# Designing a minibinder against a bacterial TfoX N-terminal domain-containing protein

The target is a bacterial TfoX N-terminal domain-containing protein.

Target sequence: MWEERLKIFDAIVAKCPRFERKGKSMIYTSANGHMFGLLNKAGEIGFRYSKEVQENYIKEFNSDYYKSYGAVMKGYVLIPSNMLTDLDKLAEYLNESYDYVMSLPPK

Starting binder sequence: GEERRERILRLLRFAARVLGMSLRELRRIARSPDFIAMRALEALHERGMPEAKLKRFFEAWQKYEGEIDRVFDEELR

Structure prediction before any mutation:
Amino acid sequence: MWEERLKIFDAIVAKCPRFERKGKSMIYTSANGHMFGLLNKAGEIGFRYSKEVQENYIKEFNSDYYKSYGAVMKGYVLIPSNMLTDLDKLAEYLNESYDYVMSLPPK
Amino acid sequence: GEERRERILRLLRFAARVLGMSLRELRRIARSPDFIAMRALEALHERGMPEAKLKRFFEAWQKYEGEIDRVFDEELR
Repeated sequence: MWEERLKIFDAIVAKCPRFERKGKSMIYTSANGHMFGLLNKAGEIGFRYSKEVQENYIKEFNSDYYKSYGAVMKGYVLIPSNMLTDLDKLAEYLNESYDYVMSLPPK
Repeated sequence: GEERRERILRLLRFAARVLGMSLRELRRIARSPDFIAMRALEALHERGMPEAKLKRFFEAWQKYEGEIDRVFDEELR
């Protein structure tokens, strides 16, 4: 299952020319010195946004806060499994996450 | 205050120790606290640290996320 989820994560990132997947056992994307896409050990995908946008997407997706190693990740939205069949749409959401971190002070 | 600063420094020194680096070396390669936390977690996970301990480390890191960068730079001044 985790290997299958890694293939999905990589397929999403492959549609996003502005950044690439990083990590080996912890899988993520980063830009402007900030992380914004994650795949946890349970195979769950999370995208980072502002707090307001995060809360809106949690409601819209009927989803939840995203966790890594059991800890809630600030600003991250859990991407529910029923959305994993639309890679083009997920790439749009991930690009929006990228735009968010690019608006933050650089690190 | 000073007690909070000391807790943050203990986290940073722990992460540096995990990664085999001085604080100065760690600051040179780490653009943000997120990178430091992820690198340390990856190393600890590969060494077999129990998930409960990984969770506690990450939660402590997140608690101070907004302050870690400042404290890091102040310590290296």

All structures and effects on binding described here are computed predictions, and none has been measured in an experiment.

## Helix 3 and the loop before it

The starting binder is the first baseline, and with no reliable placement on the target, it has no contacts to assign. What does S32->H/L41->Y do in its loop and helix 3?

The variant ranks worse and is dropped. It also lacks a reliable placement, so contacts cannot explain the loss.

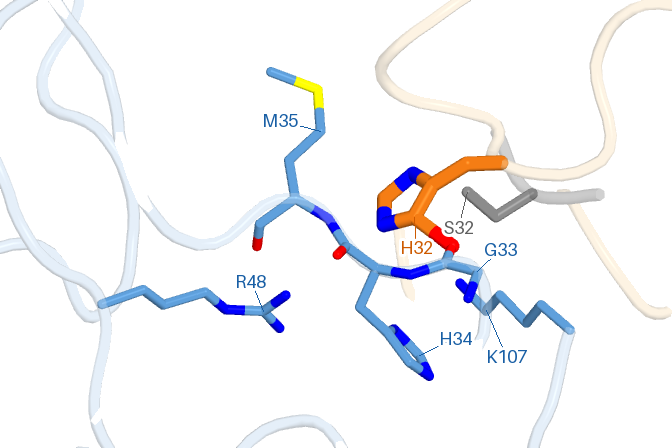
S32->H near target G33, H34, M35, R48 and K107, with the old side chain gray, the new one orange and target residues blue. Each close-up shows one of several predicted models, with close polar atoms joined by dashes; the text counts only contacts that most of the models share.

What about R31->D/D34->P, in the same loop and early in helix 3, where contacts are equally undefined?

This step is predicted to be deleterious. The binder still finds no convincing position, leaving the cause open.

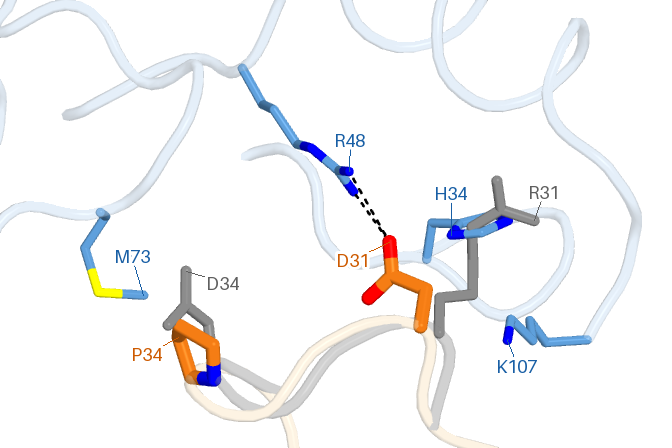
R31->D/D34->P near target H34, R48, M73 and K107, with the old binder laid onto the new pose.

How does the unplaced baseline respond to F35->E/D69->M, in helices 3 and 5?

The pair is a predicted gain and becomes the baseline. An interface now emerges, although E35 only grazes target Y28 and M69 makes no lasting contact. The benefit may be indirect, and neither change can be credited alone.

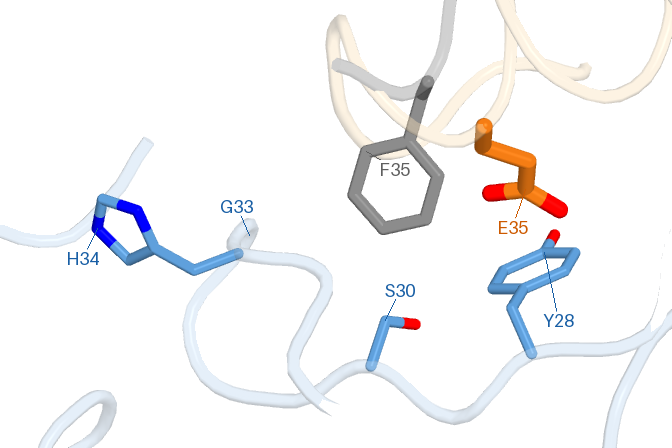
F35->E near target Y28, S30, G33 and H34.

## Where helices 3 and 4 meet the target

Binder M38 rests against target M26, Y28 and M35, while E59 touches target A71. What follows from M38->V/E59->L?

A large predicted loss follows, and the baseline stays. The binder can no longer be placed reliably, but this step cannot show which change is responsible.

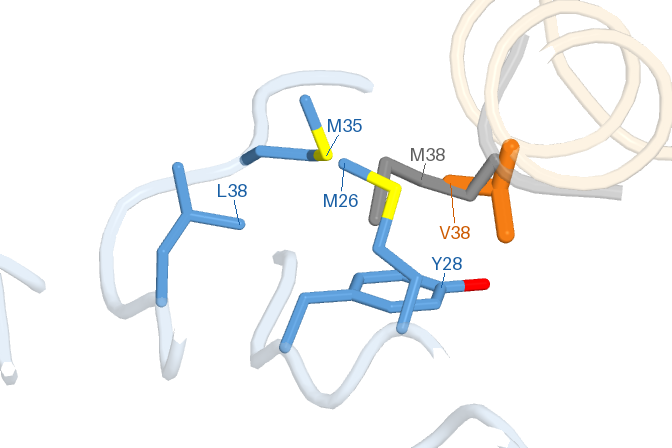
M38->V near target M26, Y28, M35 and L38.

What happens with M38->V alone, against that same patch of target M26, Y28 and M35?

The change is predicted to be neutral and is not kept. V38 retains target M26 and Y28 but loses target M35. Contacts shift elsewhere: binder F58 reaches target M26, for example, while binder D34 loses its salt bridge to target K107. Since valine is tolerated, the previous loss probably came from E59->L or from the combination.

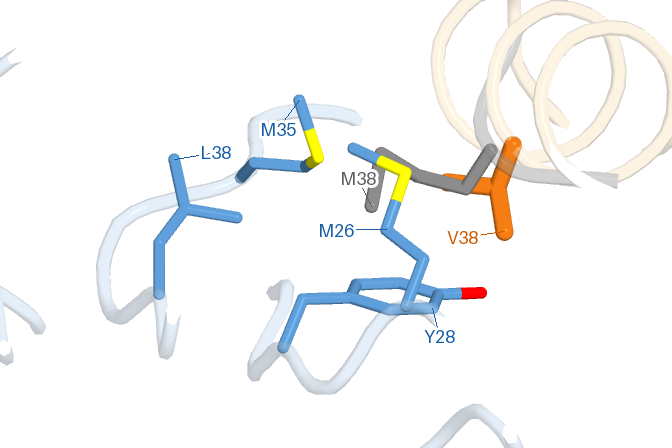
M38->V beside target M26, Y28, M35 and L38.

Target K107 lies against binder P33 and forms a salt bridge with binder E65. How does P33->Q/E65->W fare?

It is far inferior by the score and is discarded. No dependable complex remains. Tryptophan cannot pair with lysine as a carboxylate does, and proline may help start helix 3, so either change could be at fault.

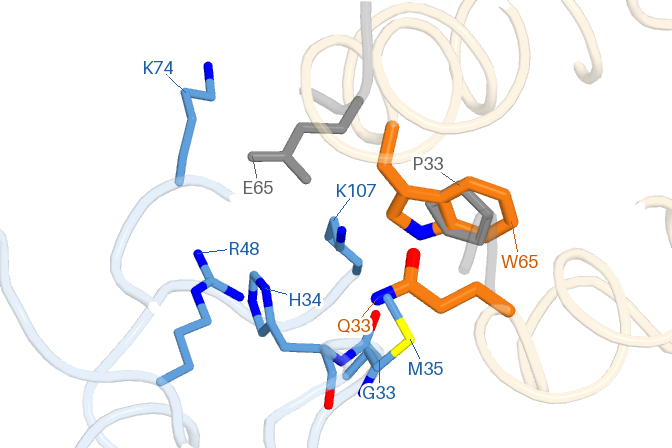
P33->Q/E65->W laid onto the earlier pose, near target G33, H34, M35, K74 and K107.

Binder E42 hydrogen-bonds to target S25 and the backbone of target K24 and S25, and it touches target M26, as binder M38 does. What is the effect of M38->V/E42->F?

The variant ranks far worse, and its placement becomes uncertain. Because M38->V alone is neutral, suspicion falls on F42, whose ring cannot make the glutamate's hydrogen bonds to this target loop.

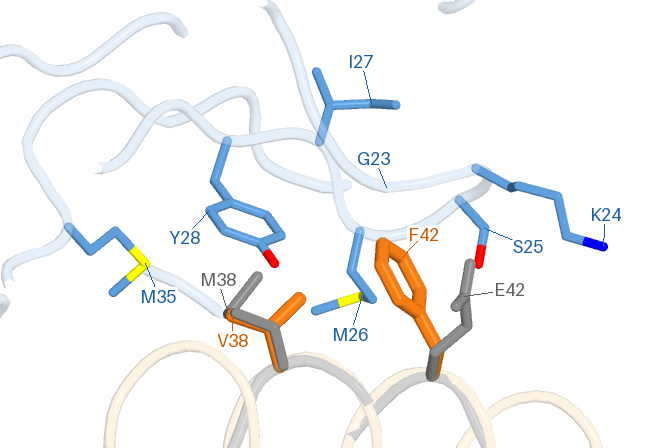
M38->V/E42->F laid onto the earlier pose, near target K24, S25, M26, Y28 and M35.

In helix 4, binder F58 sits against target M35, S68 and M73. What does F58->L bring?

It is predicted to be beneficial and is carried forward. L58 touches target S68, Y69, A71 and M73, suggesting that a smaller, branched side chain fits this stretch more comfortably. Binder E59 loses its contact with target A71, which therefore seems dispensable here.

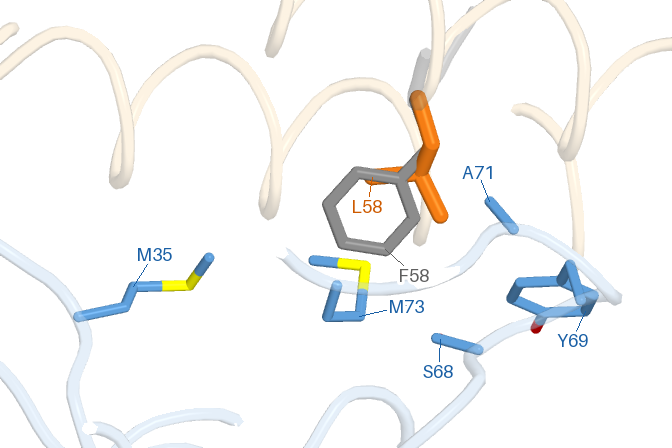
F58->L among target M35, S68, Y69, A71 and M73.

Binder L41 leans on target M26, whereas binder K63 has no stable partner. Where does L41->Y/K63->Q rank?

It ranks far worse than the baseline. The binder loses its defined placement, plausibly because tyrosine is too bulky beside target M26. Both steps containing Y41 are losses, though neither isolates it.

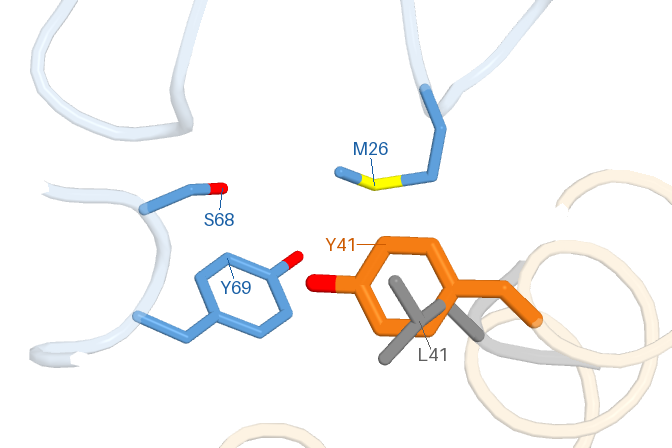
L41->Y near target M26, S68 and Y69.

With binder P33 against target K107 and binder M38 against target M26, Y28 and M35, what comes of P33->W/M38->L?

The result is a predicted loss, so both are dropped. W33 makes no lasting contact and L38 misses target Y28. Binder E35 gains a hydrogen bond to that tyrosine, apparently too little compensation, while binder H45 loses its bond to target Y69.

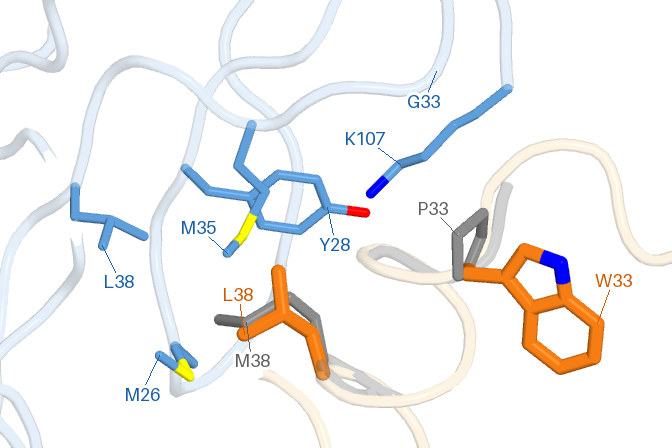
P33->W/M38->L near target M26, Y28, G33, M35 and K107.

## Around target K41 and the Y69 loop

Binder S32 grazes target G33, binder H45 touches target K41 and hydrogen-bonds to target Y69, and binder L54 lies against that tyrosine. How does S32->T/H45->D/L54->I compare?

It is superior by the score and becomes the baseline. T32 settles against target G33, and I54 keeps target Y69. D45 preserves the hydrogen bond, touches target M26 and adds a salt bridge to target K41. That charge pairing is an attractive explanation, but the changes are not tested separately.

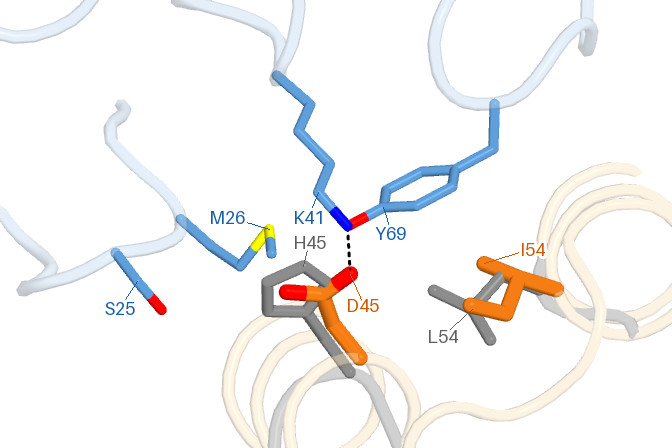
H45->D/L54->I near target S25, M26, K41 and Y69.

Binder E51 and I54 both contact target Y69. What if they change through E51->M/I54->E?

The step is predicted to be strongly deleterious. Both new residues still touch the tyrosine, but binder D45 no longer nestles against target M26 and K41. A charge at position 54 may be costly where a hydrophobic side chain covered the ring.

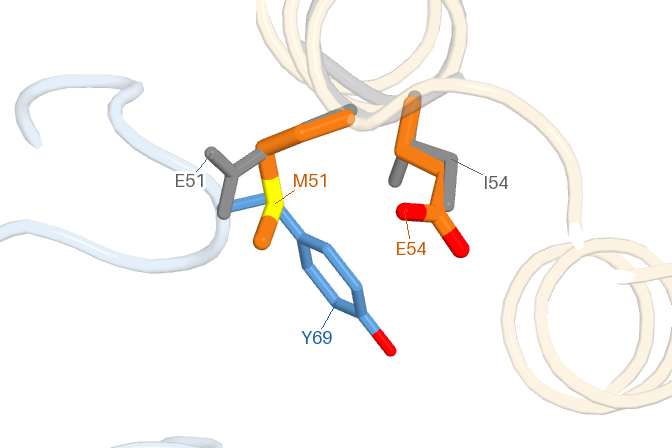
E51->M/I54->E beside target Y69.

Binder K55 lies along target G70 and A71, and binder M38 still covers target M26, Y28 and M35. What does M38->V/K55->N yield?

It yields a large predicted loss. N55 hydrogen-bonds to the backbone of target Y69 and G70, but V38 misses target M26 and binder E42 loses a hydrogen bond to target S25. Given valine's neutrality on an earlier baseline, losing the long lysine may matter more, alone or in combination. New hydrogen bonds do not guarantee a gain.

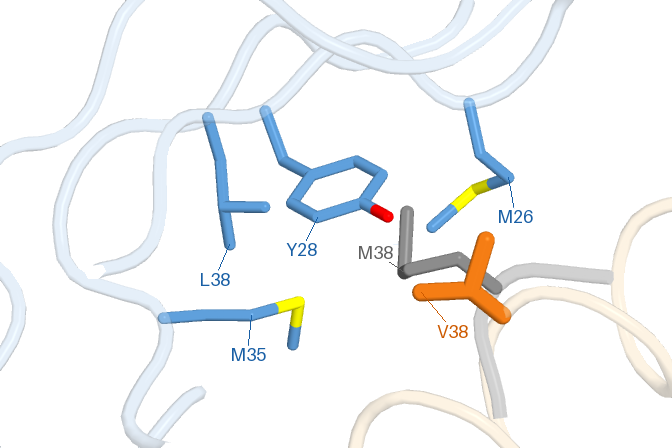
M38->V with target M26, Y28, M35 and L38.

## The rim of the interface and positions beyond it

Binder K63 has no persistent contact with the target. Does K63->F matter?

The ranking is essentially unchanged, and lysine stays. F63 also finds no partner, which probably explains the indifference and adds to the suspicion against Y41 in the earlier pair.

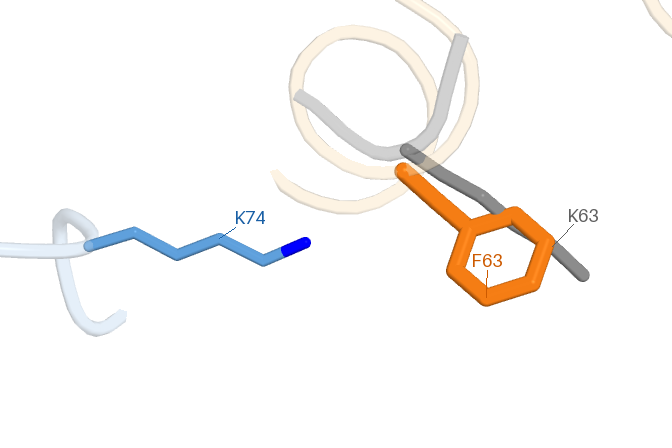
K63->F near target K74.

Binder I29, in helix 2, makes no stable target contact, while binder E65 touches target K107 and pairs with its charge. How does I29->S/E65->D turn out?

It ranks better, and both changes are kept. D65 maintains the salt bridge with a shorter side chain, and S29 remains off the interface. No new contact accounts for the gain.

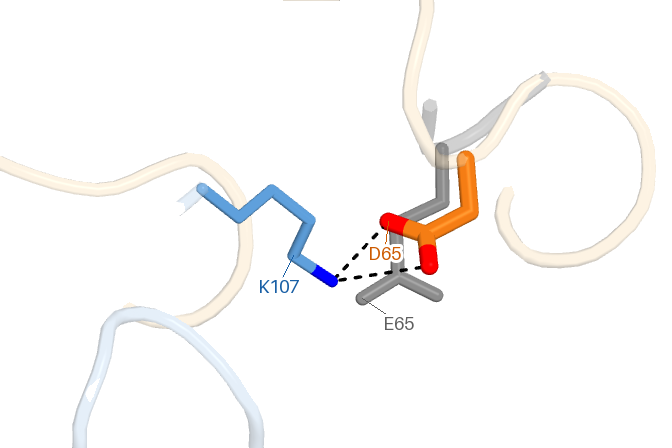
E65->D beside target K107.

Neither binder A37 in helix 3 nor F72 in helix 5 consistently touches the target. What does A37->L/F72->L do?

The pair is predicted to be beneficial and joins the baseline. L37 just brushes target M35, and L72 has no target partner. Binder L58 regains target M73, while binder L41 and L58 lose target Y69. A subtle repacking of the helices is possible, but the contacts offer no clear reason.

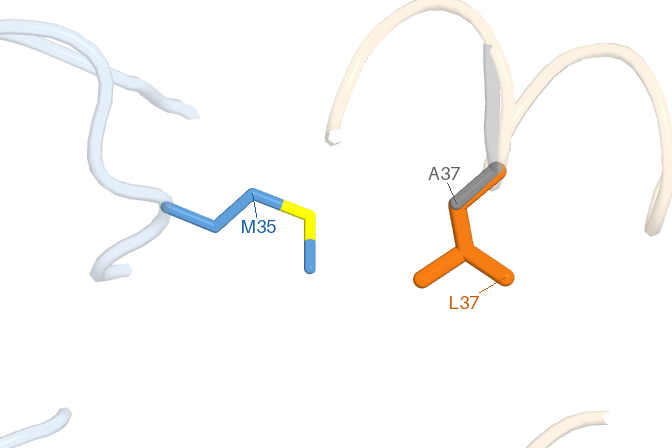
A37->L beside target M35.

Binder G1 has no regular target contact, and binder E51 rests on target Y69. What results from G1->S/E51->R?

The variant is level with the baseline and is not adopted. S1 stays unengaged and R51 still touches the tyrosine, although binder D45 packs less against target K41. The sign of the charge at position 51 seems unimportant.

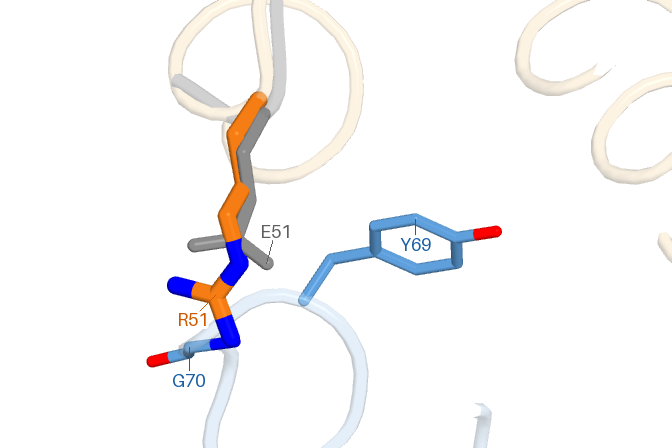
E51->R near target Y69 and G70.

How about L44->M/E51->R, which couples the same change beside target Y69 with one at a helix 3 residue lacking stable target contacts?

This step is predicted to be neutral, so the baseline holds. M44 gains no partner, R51 keeps the tyrosine, and binder D45 again loses packing against target K41. A similar hydrophobic residue appears acceptable at position 44.

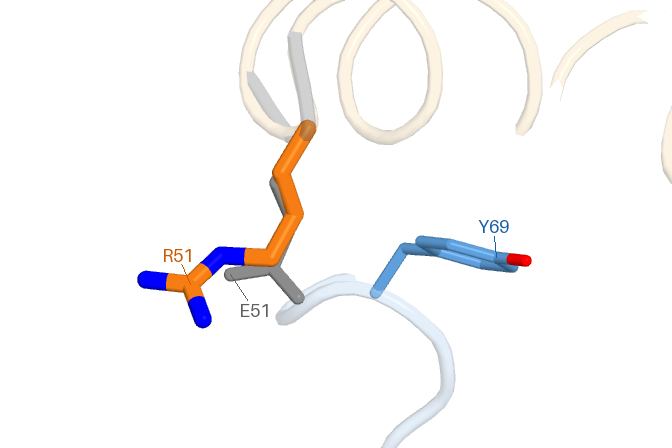
E51->R beside target Y69.

Binder R7, in helix 1, makes no lasting target contact, unlike E51 against target Y69. Where does R7->A/E51->R land?

It ranks about the same and is not kept. A7 is off the interface and R51 preserves the tyrosine contact. This tolerance at position 51 suggests that I54->E drove the earlier loss, although E51->M is never tested alone.

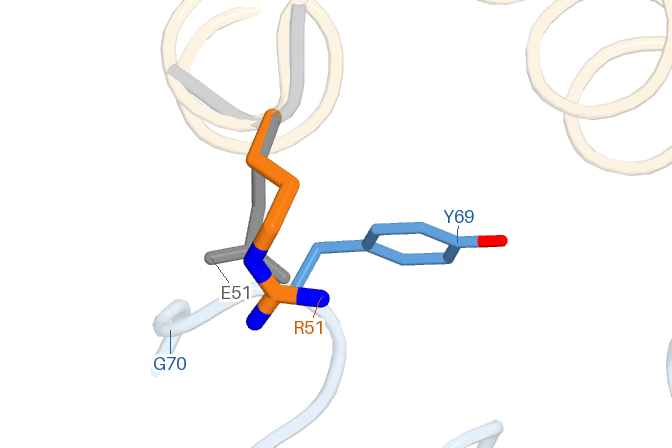
E51->R with target Y69 and G70.

## What the target wants from a binder

The best design is the baseline reached with A37->L/F72->L. It ranks far better than the start, has a confidently predicted interface, and carries I29->S/S32->T/F35->E/A37->L/H45->D/L54->I/F58->L/E65->D/D69->M/F72->L.

Final binder sequence: GEERRERILRLLRFAARVLGMSLRELRRSARTPDEILMRALEALDERGMPEAKIKRFLEAWQKYDGEIMRVLDEELR

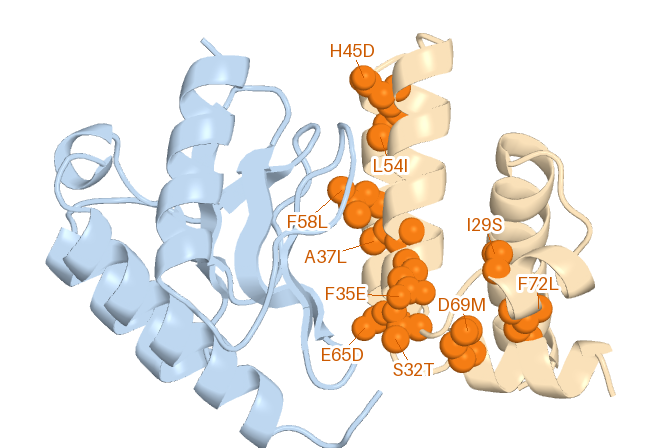
The final complex, with the target pale blue, the binder pale orange and side chains that differ from the start as orange spheres.

The predictions favor a hydrophobic center of moderately sized side chains on binder helices 3 and 4. Binder M38 covers target M26, Y28 and M35, with valine tolerated as a lone change. Binder L41 meets target M26, I54 meets target Y69, and L58 fits against target S68, A71 and M73. Leucine over phenylalanine at position 58 is the only gain traced to a single change.

Around this center, the predictions favor acidic binder residues: D34 and D65 for target K107, D45 for target K41 and Y69, and E42 for hydrogen bonds to target S25. Compact binder T32 and P33 meet target G33 and K107, respectively. The long binder K55 lies along target G70 and A71, and binder Q62, never varied, hydrogen-bonds to the backbone of target V72 and K74. Binder positions 51 and 63 appear more permissive.

The changes to avoid, all inferred from combined steps, are large aromatics at binder positions 33, 41, 42 and 65, a negative charge at 54, asparagine at 55 and leucine at 59.